Substitutions in a nanobody designed against a bacterial methionine–tRNA ligase

Target sequence: MDTEHKDIQPEENVEEAAEAAEAKLPPRISYDDFAKLDIRIGTITAASIVEDADKLLKLTVDLGEGEQRQIVSGIREFFSDPNELVGKQCPFLANLEPRTIRGLESQGMILAIGRGDTFALLEPSLPVLSGTKVN

Starting nanobody sequence: QVKLQQSGGGLVQPGGSLRLSCAASESISNVLINGWYRQAPGNQRELVATINSGGIISYADSVKGRFTISRDNAKNTVYLQMNNLEPGDTAVYYCNLIPISRRRRIEVYWGQGTQVTVSS

Structure prediction before any mutation:
Amino acid sequence: MDTEHKDIQPEENVEEAAEAAEAKLPPRISYDDFAKLDIRIGTITAASIVEDADKLLKLTVDLGEGEQRQIVSGIREFFSDPNELVGKQCPFLANLEPRTIRGLESQGMILAIGRGDTFALLEPSLPVLSGTKVN
Amino acid sequence: QVKLQQSGGGLVQPGGSLRLSCAASESISNVLINGWYRQAPGNQRELVATINSGGIISYADSVKGRFTISRDNAKNTVYLQMNNLEPGDTAVYYCNLIPISRRRRIEVYWGQGTQVTVSS
């Protein structure tokens, strides 16, 4: 009568698809590798556009250190008025090697969600002091 | 609702001094950051100085050694002492206050702005 499903071997196809999907995942890391990251909550105290760079903002960030940090980030398109960022708290990777981006030194990286359709900043559920470590 | 009232601006010759004040309408015992900013016509607003909850002070490179931020908690007032003023310091100056509270979101309060003009 209906034998269409008897000729299908879905377990083999599912297993091959699962193996292929797993093979595309990033490698696992150890806890010691994760422990190398210095992720801290920073308070954004200033944000300005980078002239001649339509995707970049220059952030000034209080990480509870003696000097505030300059961090350059590709989040400009999501903030029509960069001053809206003043006072926001976000996680920052604080021990990234400094980089020069469009002639500006960047002393860390803001951690954020996605790009394009699903962009969002991350924030602590409650306000914390600048420089509070993320574990 | 915190209100910030600014005072102390004006016209001064190069090399002169001004002291800006920013008085909060309420006690500010739980302040995450007080800041001073400035904006000249045609420019973006730029950070001048901050003092955070730990008493850590930061200055823009362009004002280091000439400007001093201070806070008087008894008067709920933050100050900016500006010495050796230059024509490039001409701008509208804004204070802000970022309290740390038990609310889910941080609120930022801004002063109304104070004109500083340095002209020869």

The site on the ligase comprises strand residues around Thr43–Ile49, Thr60, Asp62 and Gly87–Gln89, an acidic loop from Gly64 to Gln68, and a largely nonpolar loop segment around Pro127–Leu129. All structures and binding effects described here are computed, and none has been measured. Residues are numbered sequentially along each chain, without an antibody numbering scheme. Each design is made from and compared with the best so far, called the reference, which is initially the starting nanobody.

If the binder takes on L32Q, S53F and S58N, its engagement with the target will likely be impaired. Gln32 in CDR1 gains hydrogen bonds to target Val128 and Ser130, and Asn58 in CDR2 gains one to the backbone of target Gln68, while Phe53 finds no lasting partner. However, binder Asn52 loses its bond to target Asp62, and binder Ile100 leaves target Pro127 and Val128. These losses may outweigh the new bonds.

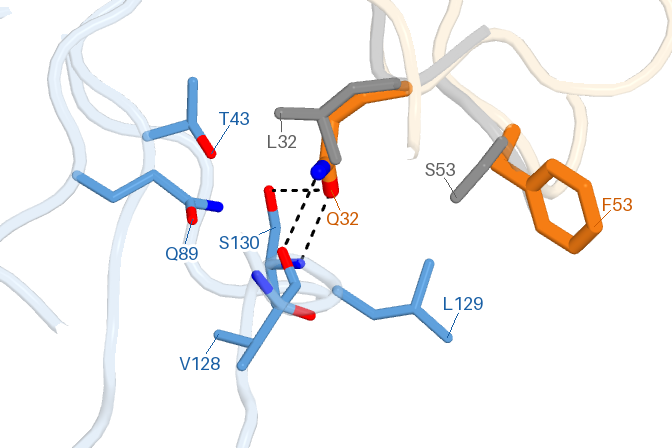
L32Q and S53F near target Val128, Leu129 and Ser130, with old side chains in gray, new ones in orange and target residues in blue. Dashes in these pictures mark polar contacts in a single prediction; only those that persist from model to model count as bonds in the text.

In the variant with S53I, S101L and V108T, predicted recognition of the target is far poorer. The original residues only graze target Leu129, Pro127 and Val86–Gly87, respectively. The variant cannot be placed reliably on the target, so the cause remains unclear.

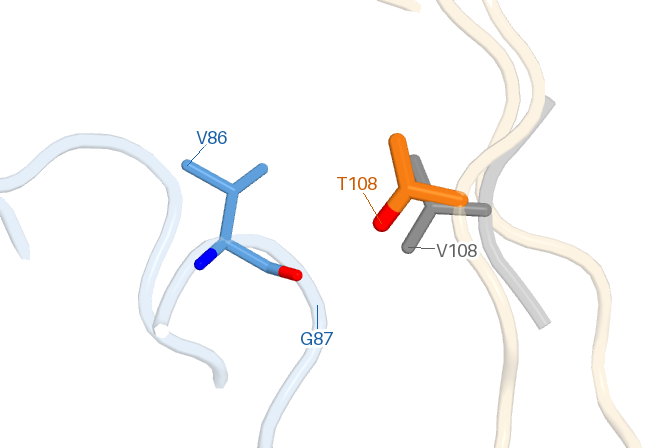
V108T beside target Val86 and Gly87, with the variant superimposed on the reference pose.

Combining I28V and I106T is predicted to make little difference to binding. Position 28 in CDR1 stays out of the interface. In CDR3, Ile106 rests against target Gln89 and Pro127, which the smaller threonine only brushes. A new contact between framework Leu47 and target Ala46 may compensate.

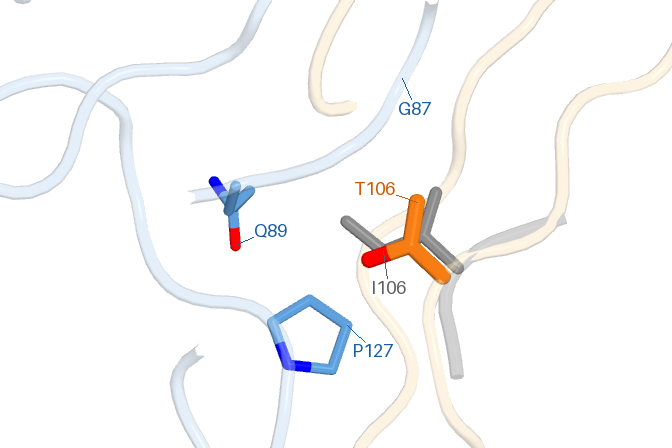
I106T beside target Gly87, Gln89 and Pro127.

With N30G, engagement will likely be weakened. Asn30 in CDR1 has no persistent contact with the target, yet the glycine variant yields no dependable model of the complex. The contacts do not explain this.

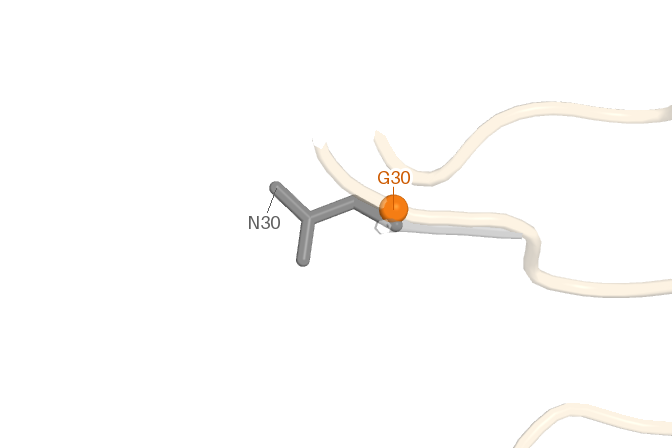
N30G, with no target residue close enough to be drawn.

In the variant with I33N and I100L, predicted recognition is better. In CDR1, Ile33 lies against target Thr43, whereas Asn33 donates a hydrogen bond to target Asp62, a natural partner for an amide. In CDR3, Leu100 retains the nonpolar contacts with target Pro127 and Val128, though not Leu129. Binder Leu47 and Ile98 also gain contacts with target Ala46 and Thr43, respectively. Neither substitution can be credited alone, and both enter the new reference.

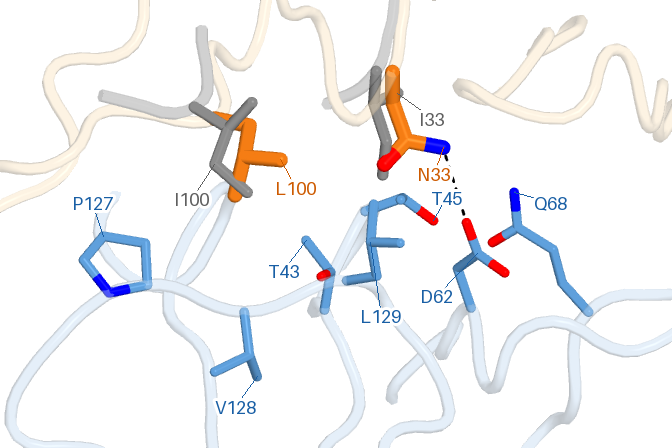
I33N and I100L with target Thr43, Asp62, Pro127, Val128 and Leu129.

I56Y is predicted to improve binding. Both side chains at this CDR2 position lie against target Glu65 and Gly66. Nearby, binder Asn52 settles against target Asp62, binder Thr50 trades its hydrogen bond to target Gln68 for packing, and binder Ser58 loosens from Gln68. The computed gain may reflect a better seating of CDR2 as a whole. Tyr56 is carried forward.

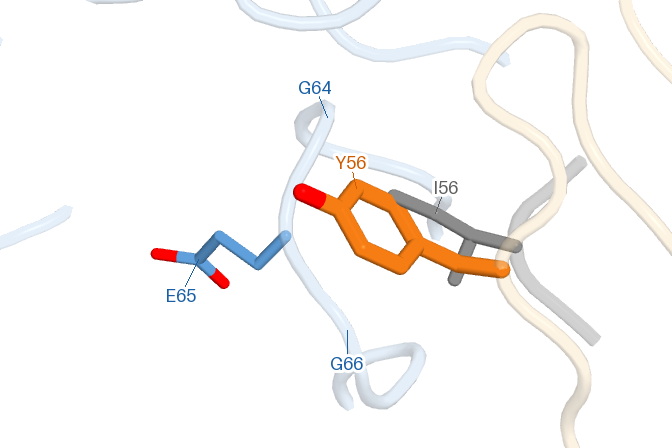
I56Y beside target Gly64, Glu65 and Gly66.

If the binder takes on Y56K, engagement will likely be preserved. Lysine keeps the contact with target Gly66 but forms no salt bridge to the acidic loop, and it loses target Glu65. The ring thus appears dispensable, but the reference keeps tyrosine.

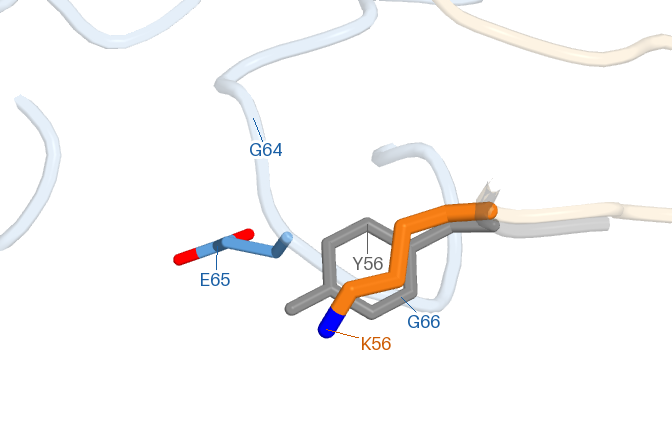
Y56K beside target Gly64, Glu65 and Gly66.

When N30G is made on the present reference, predicted recognition is intact. Neither asparagine nor glycine makes a lasting contact. The contrast with the earlier result suggests that the effect depends on the rest of the binder. The substitution is not adopted here.

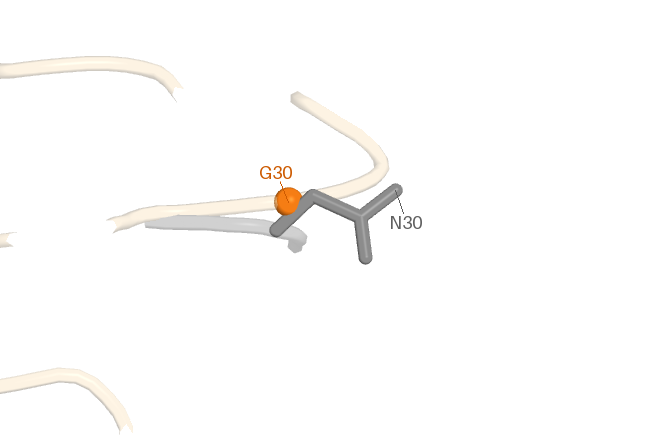
N30G, shown without target residues because none is near enough.

The CDR3 combination I98F, S101R and R102Y is expected to impair binding severely. Ile98 sits against target Thr43 and Gly87, while Ser101 and Arg102 skim target Pro127 and Leu126. No reliable complex emerges. Phenylalanine may crowd the space that isoleucine fills, but its effect cannot be separated from the others.

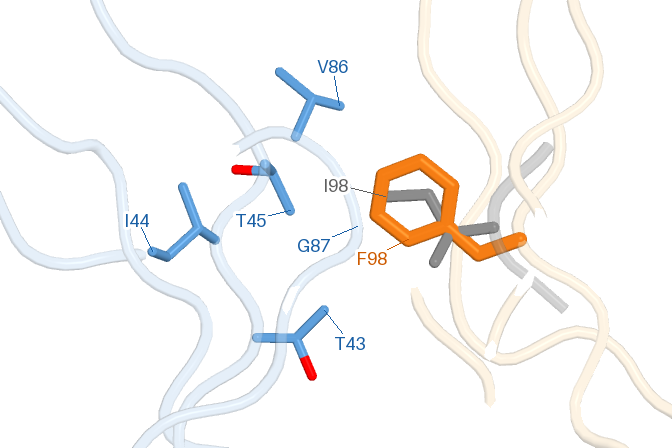
I98F near target Thr43, Val86 and Gly87.

With I106T alone, engagement will likely be reduced. Threonine again loosens the contacts with target Gln89 and Pro127, and binder Tyr56 loses target Glu65. Replacing a methyl-bearing arm with a hydroxyl plausibly costs packing when the hydroxyl finds no partner.

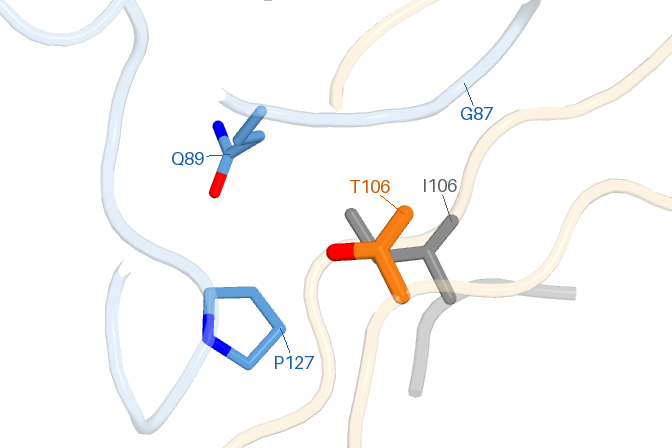
I106T with target Gly87, Gln89 and Pro127.

In the variant with L32F, S58K and S101T, predicted recognition is much poorer. In the reference, Leu32 meets target Leu129, Ser58 lightly touches target Glu67 and Gln68, and Ser101 grazes target Pro127. All three side chains grow, which might cause crowding, but the variant's placement is too uncertain to tell.

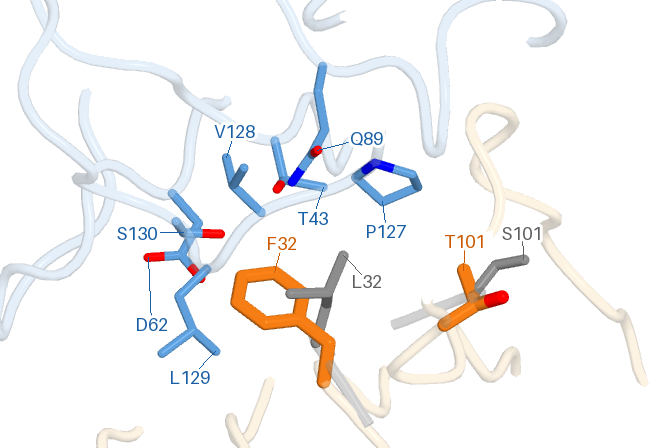
L32F and S101T overlaid on the reference pose, near target Thr43, Pro127 and Leu129.

Y56L is predicted to leave binding about the same. Leucine keeps target Glu65 and gives up Gly66. Tyrosine, lysine and leucine thus perform alike, and all lack the β-branch of the original isoleucine, which may matter more here than charge or aromaticity. Tyr56 stays.

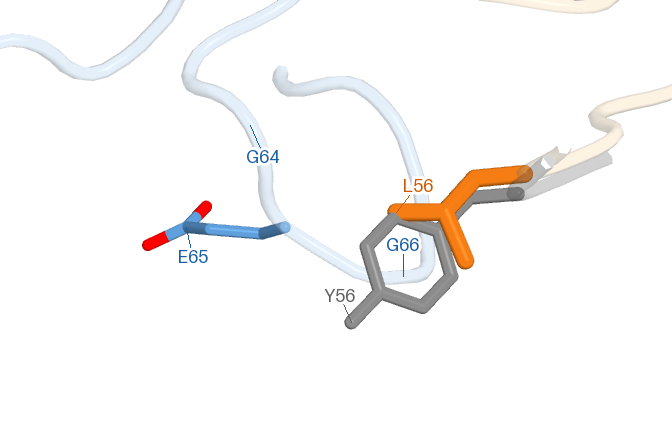
Y56L beside target Gly64, Glu65 and Gly66.

If the binder takes on L100V, engagement will likely be greatly impaired. In this comparison Leu100 spans target Pro127, Val128 and Leu129, whereas valine only just reaches Pro127. The shorter side chain apparently leaves this nonpolar patch uncovered.

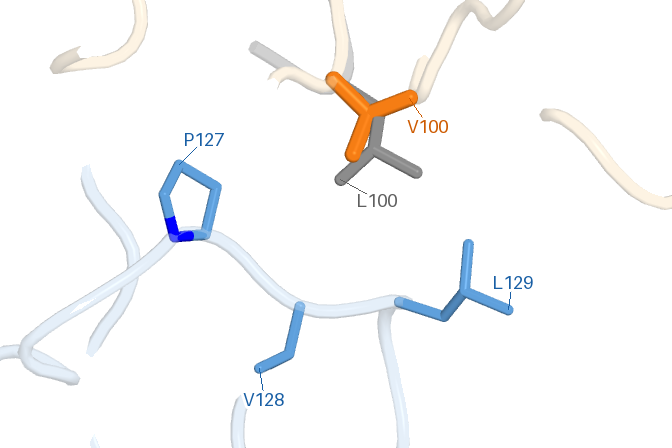
L100V beside target Pro127, Val128 and Leu129.

In the variant with N30G, P99A and I106T, predicted recognition is better. Thr106 now hydrogen bonds to the backbone of target Gly87 while keeping close contact with Gln89 and Pro127. Binder Asn33 switches its bond from target Asp62 to Gln68, which binder Thr50 also bonds, and binder Leu100 loses target Leu129. Positions 30 and 99 make no lasting contacts. Since neither N30G nor I106T helps alone, removing the proline may let CDR3 position the threonine hydroxyl, although P99A is not tested separately. All three enter the reference.

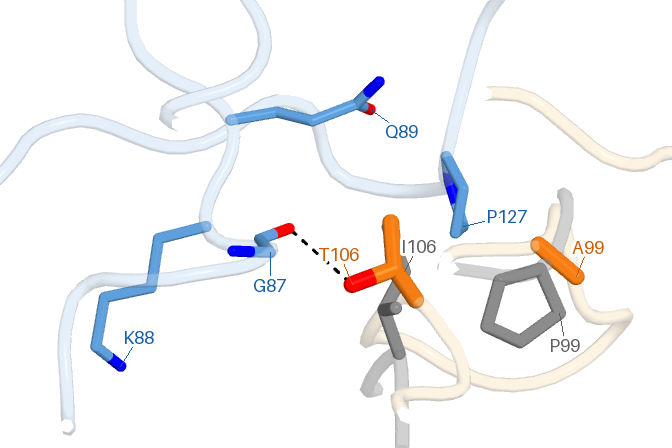
I106T and P99A near target Gly87, Lys88, Gln89 and Pro127.

N33L is expected to impair binding. Leucine preserves the contact with target Thr45 but cannot reproduce the amide's hydrogen bond to target Gln68. Binder Asn52 also loses its bond to target Asp62. This suggests that position 33 supports a polar network that a hydrocarbon side chain of similar size cannot maintain.

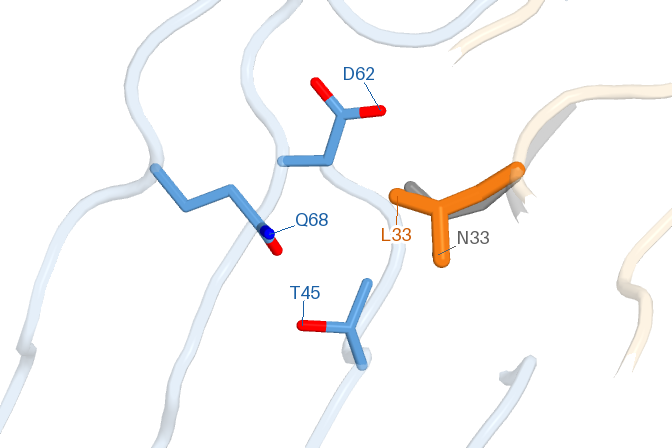
N33L with target Thr45, Asp62 and Gln68.

With N33K, N52L and S101T, engagement will likely be far weaker. The substitutions remove the two amides that bond to target Gln68 and Asp62, and alter the serine near target Pro127. Disruption of the polar network is a plausible cause, but there is no trustworthy model of the complex to confirm it.

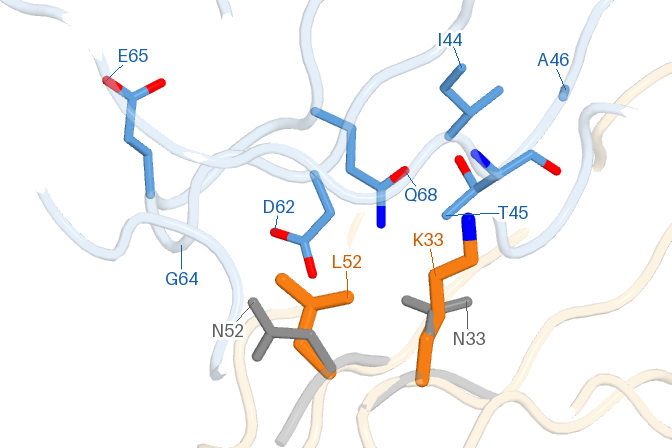
N33K and N52L superimposed on the reference pose, near target Thr45, Asp62 and Gln68.

In the variant with T50E, Y56D and L100R, predicted recognition is far poorer. Glu50 bonds to target Thr45 in place of Gln68, Asp56 bonds to the backbone of target Gly66 but loses Glu65, and Arg100 lies along target Pro127–Leu129. Binder Asn33 loses its bond to target Gln68, and binder Tyr37 its packing against target Thr45. Two carboxylates near an acidic loop and a charge on a nonpolar patch could each be costly despite the new contacts.

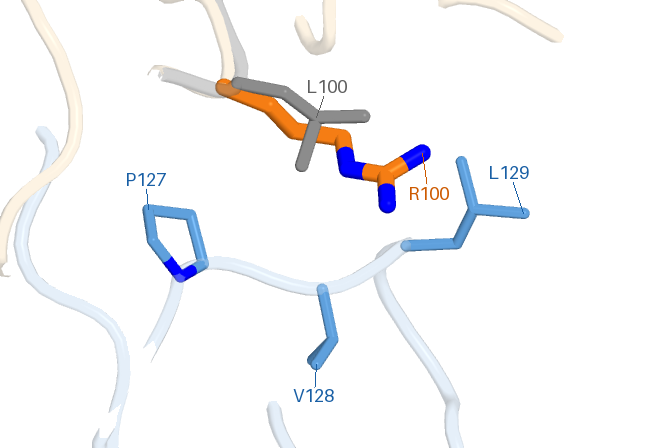
L100R beside target Pro127, Val128 and Leu129.

G54R is predicted to have little effect on binding. Gly54 in CDR2 has no lasting partner, and arginine adds a hydrogen bond to the backbone of target Gly64. Such a bond may barely repay the cost of ordering a flexible side chain, and the substitution is not kept.

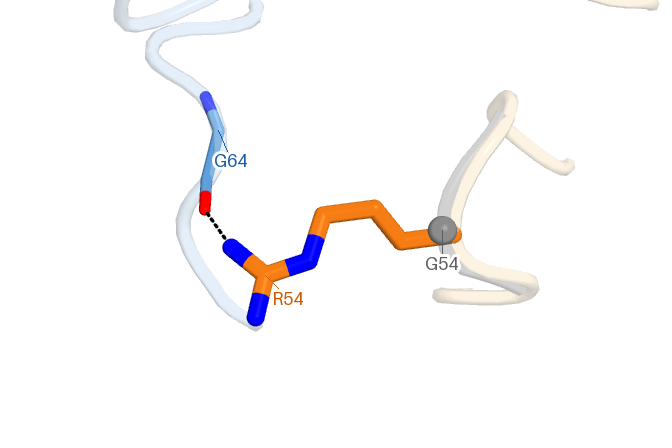
G54R beside target Gly64.

The best design overall carries N30G, I33N, I56Y, P99A, I100L and I106T. It is predicted to bind far better than the starting nanobody, and its interface is modelled with confidence.

Final nanobody sequence: QVKLQQSGGGLVQPGGSLRLSCAASESISGVLNNGWYRQAPGNQRELVATINSGGYISYADSVKGRFTISRDNAKNTVYLQMNNLEPGDTAVYYCNLIALSRRRRTEVYWGQGTQVTVSS

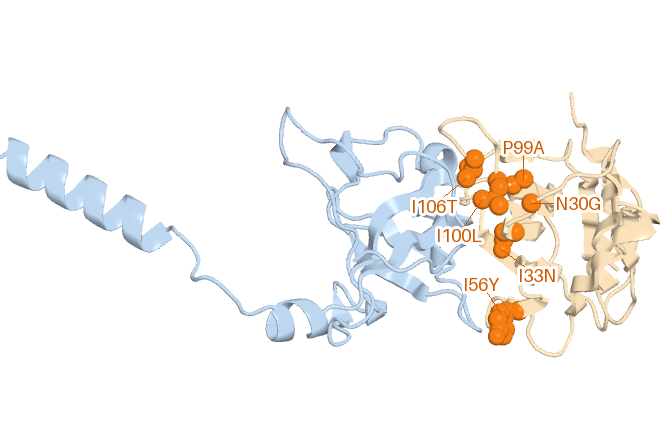
The final complex, with the target in pale blue, the binder in pale orange and side chains that differ from the start as orange spheres.

Against this target, the predictions favor a binder with both a polar cluster and a nonpolar one. Small hydrogen-bonding side chains, Asn33, Thr50 and Asn52, serve target Gln68 and Asp62, and position 56 covers the adjacent loop with tyrosine, leucine or lysine. Target Pro127–Leu129 is best met by a nonpolar side chain with the reach of Leu100, supported by Leu32, while Ile98 covers target Thr43 and Gly87. Threonine at 106 is favored only alongside Gly30 and Ala99, where it bonds to the target backbone.

The final model also has binder Tyr37, Gln44, Leu47 and Trp110 against target Thr45, Ile49, Ala46 and Val86, respectively, and salt bridges from binder Lys64 and Arg105 to target Glu67 and Glu123, though none of these positions is varied. The predictions disfavor shortening position 100 and replacing the amide at 33 with leucine. Acidic residues facing the acidic loop and larger residues at 101 also warrant caution, although both appear only in combinations. An added hydrogen bond is not in itself a predicted gain, especially when existing contacts are lost.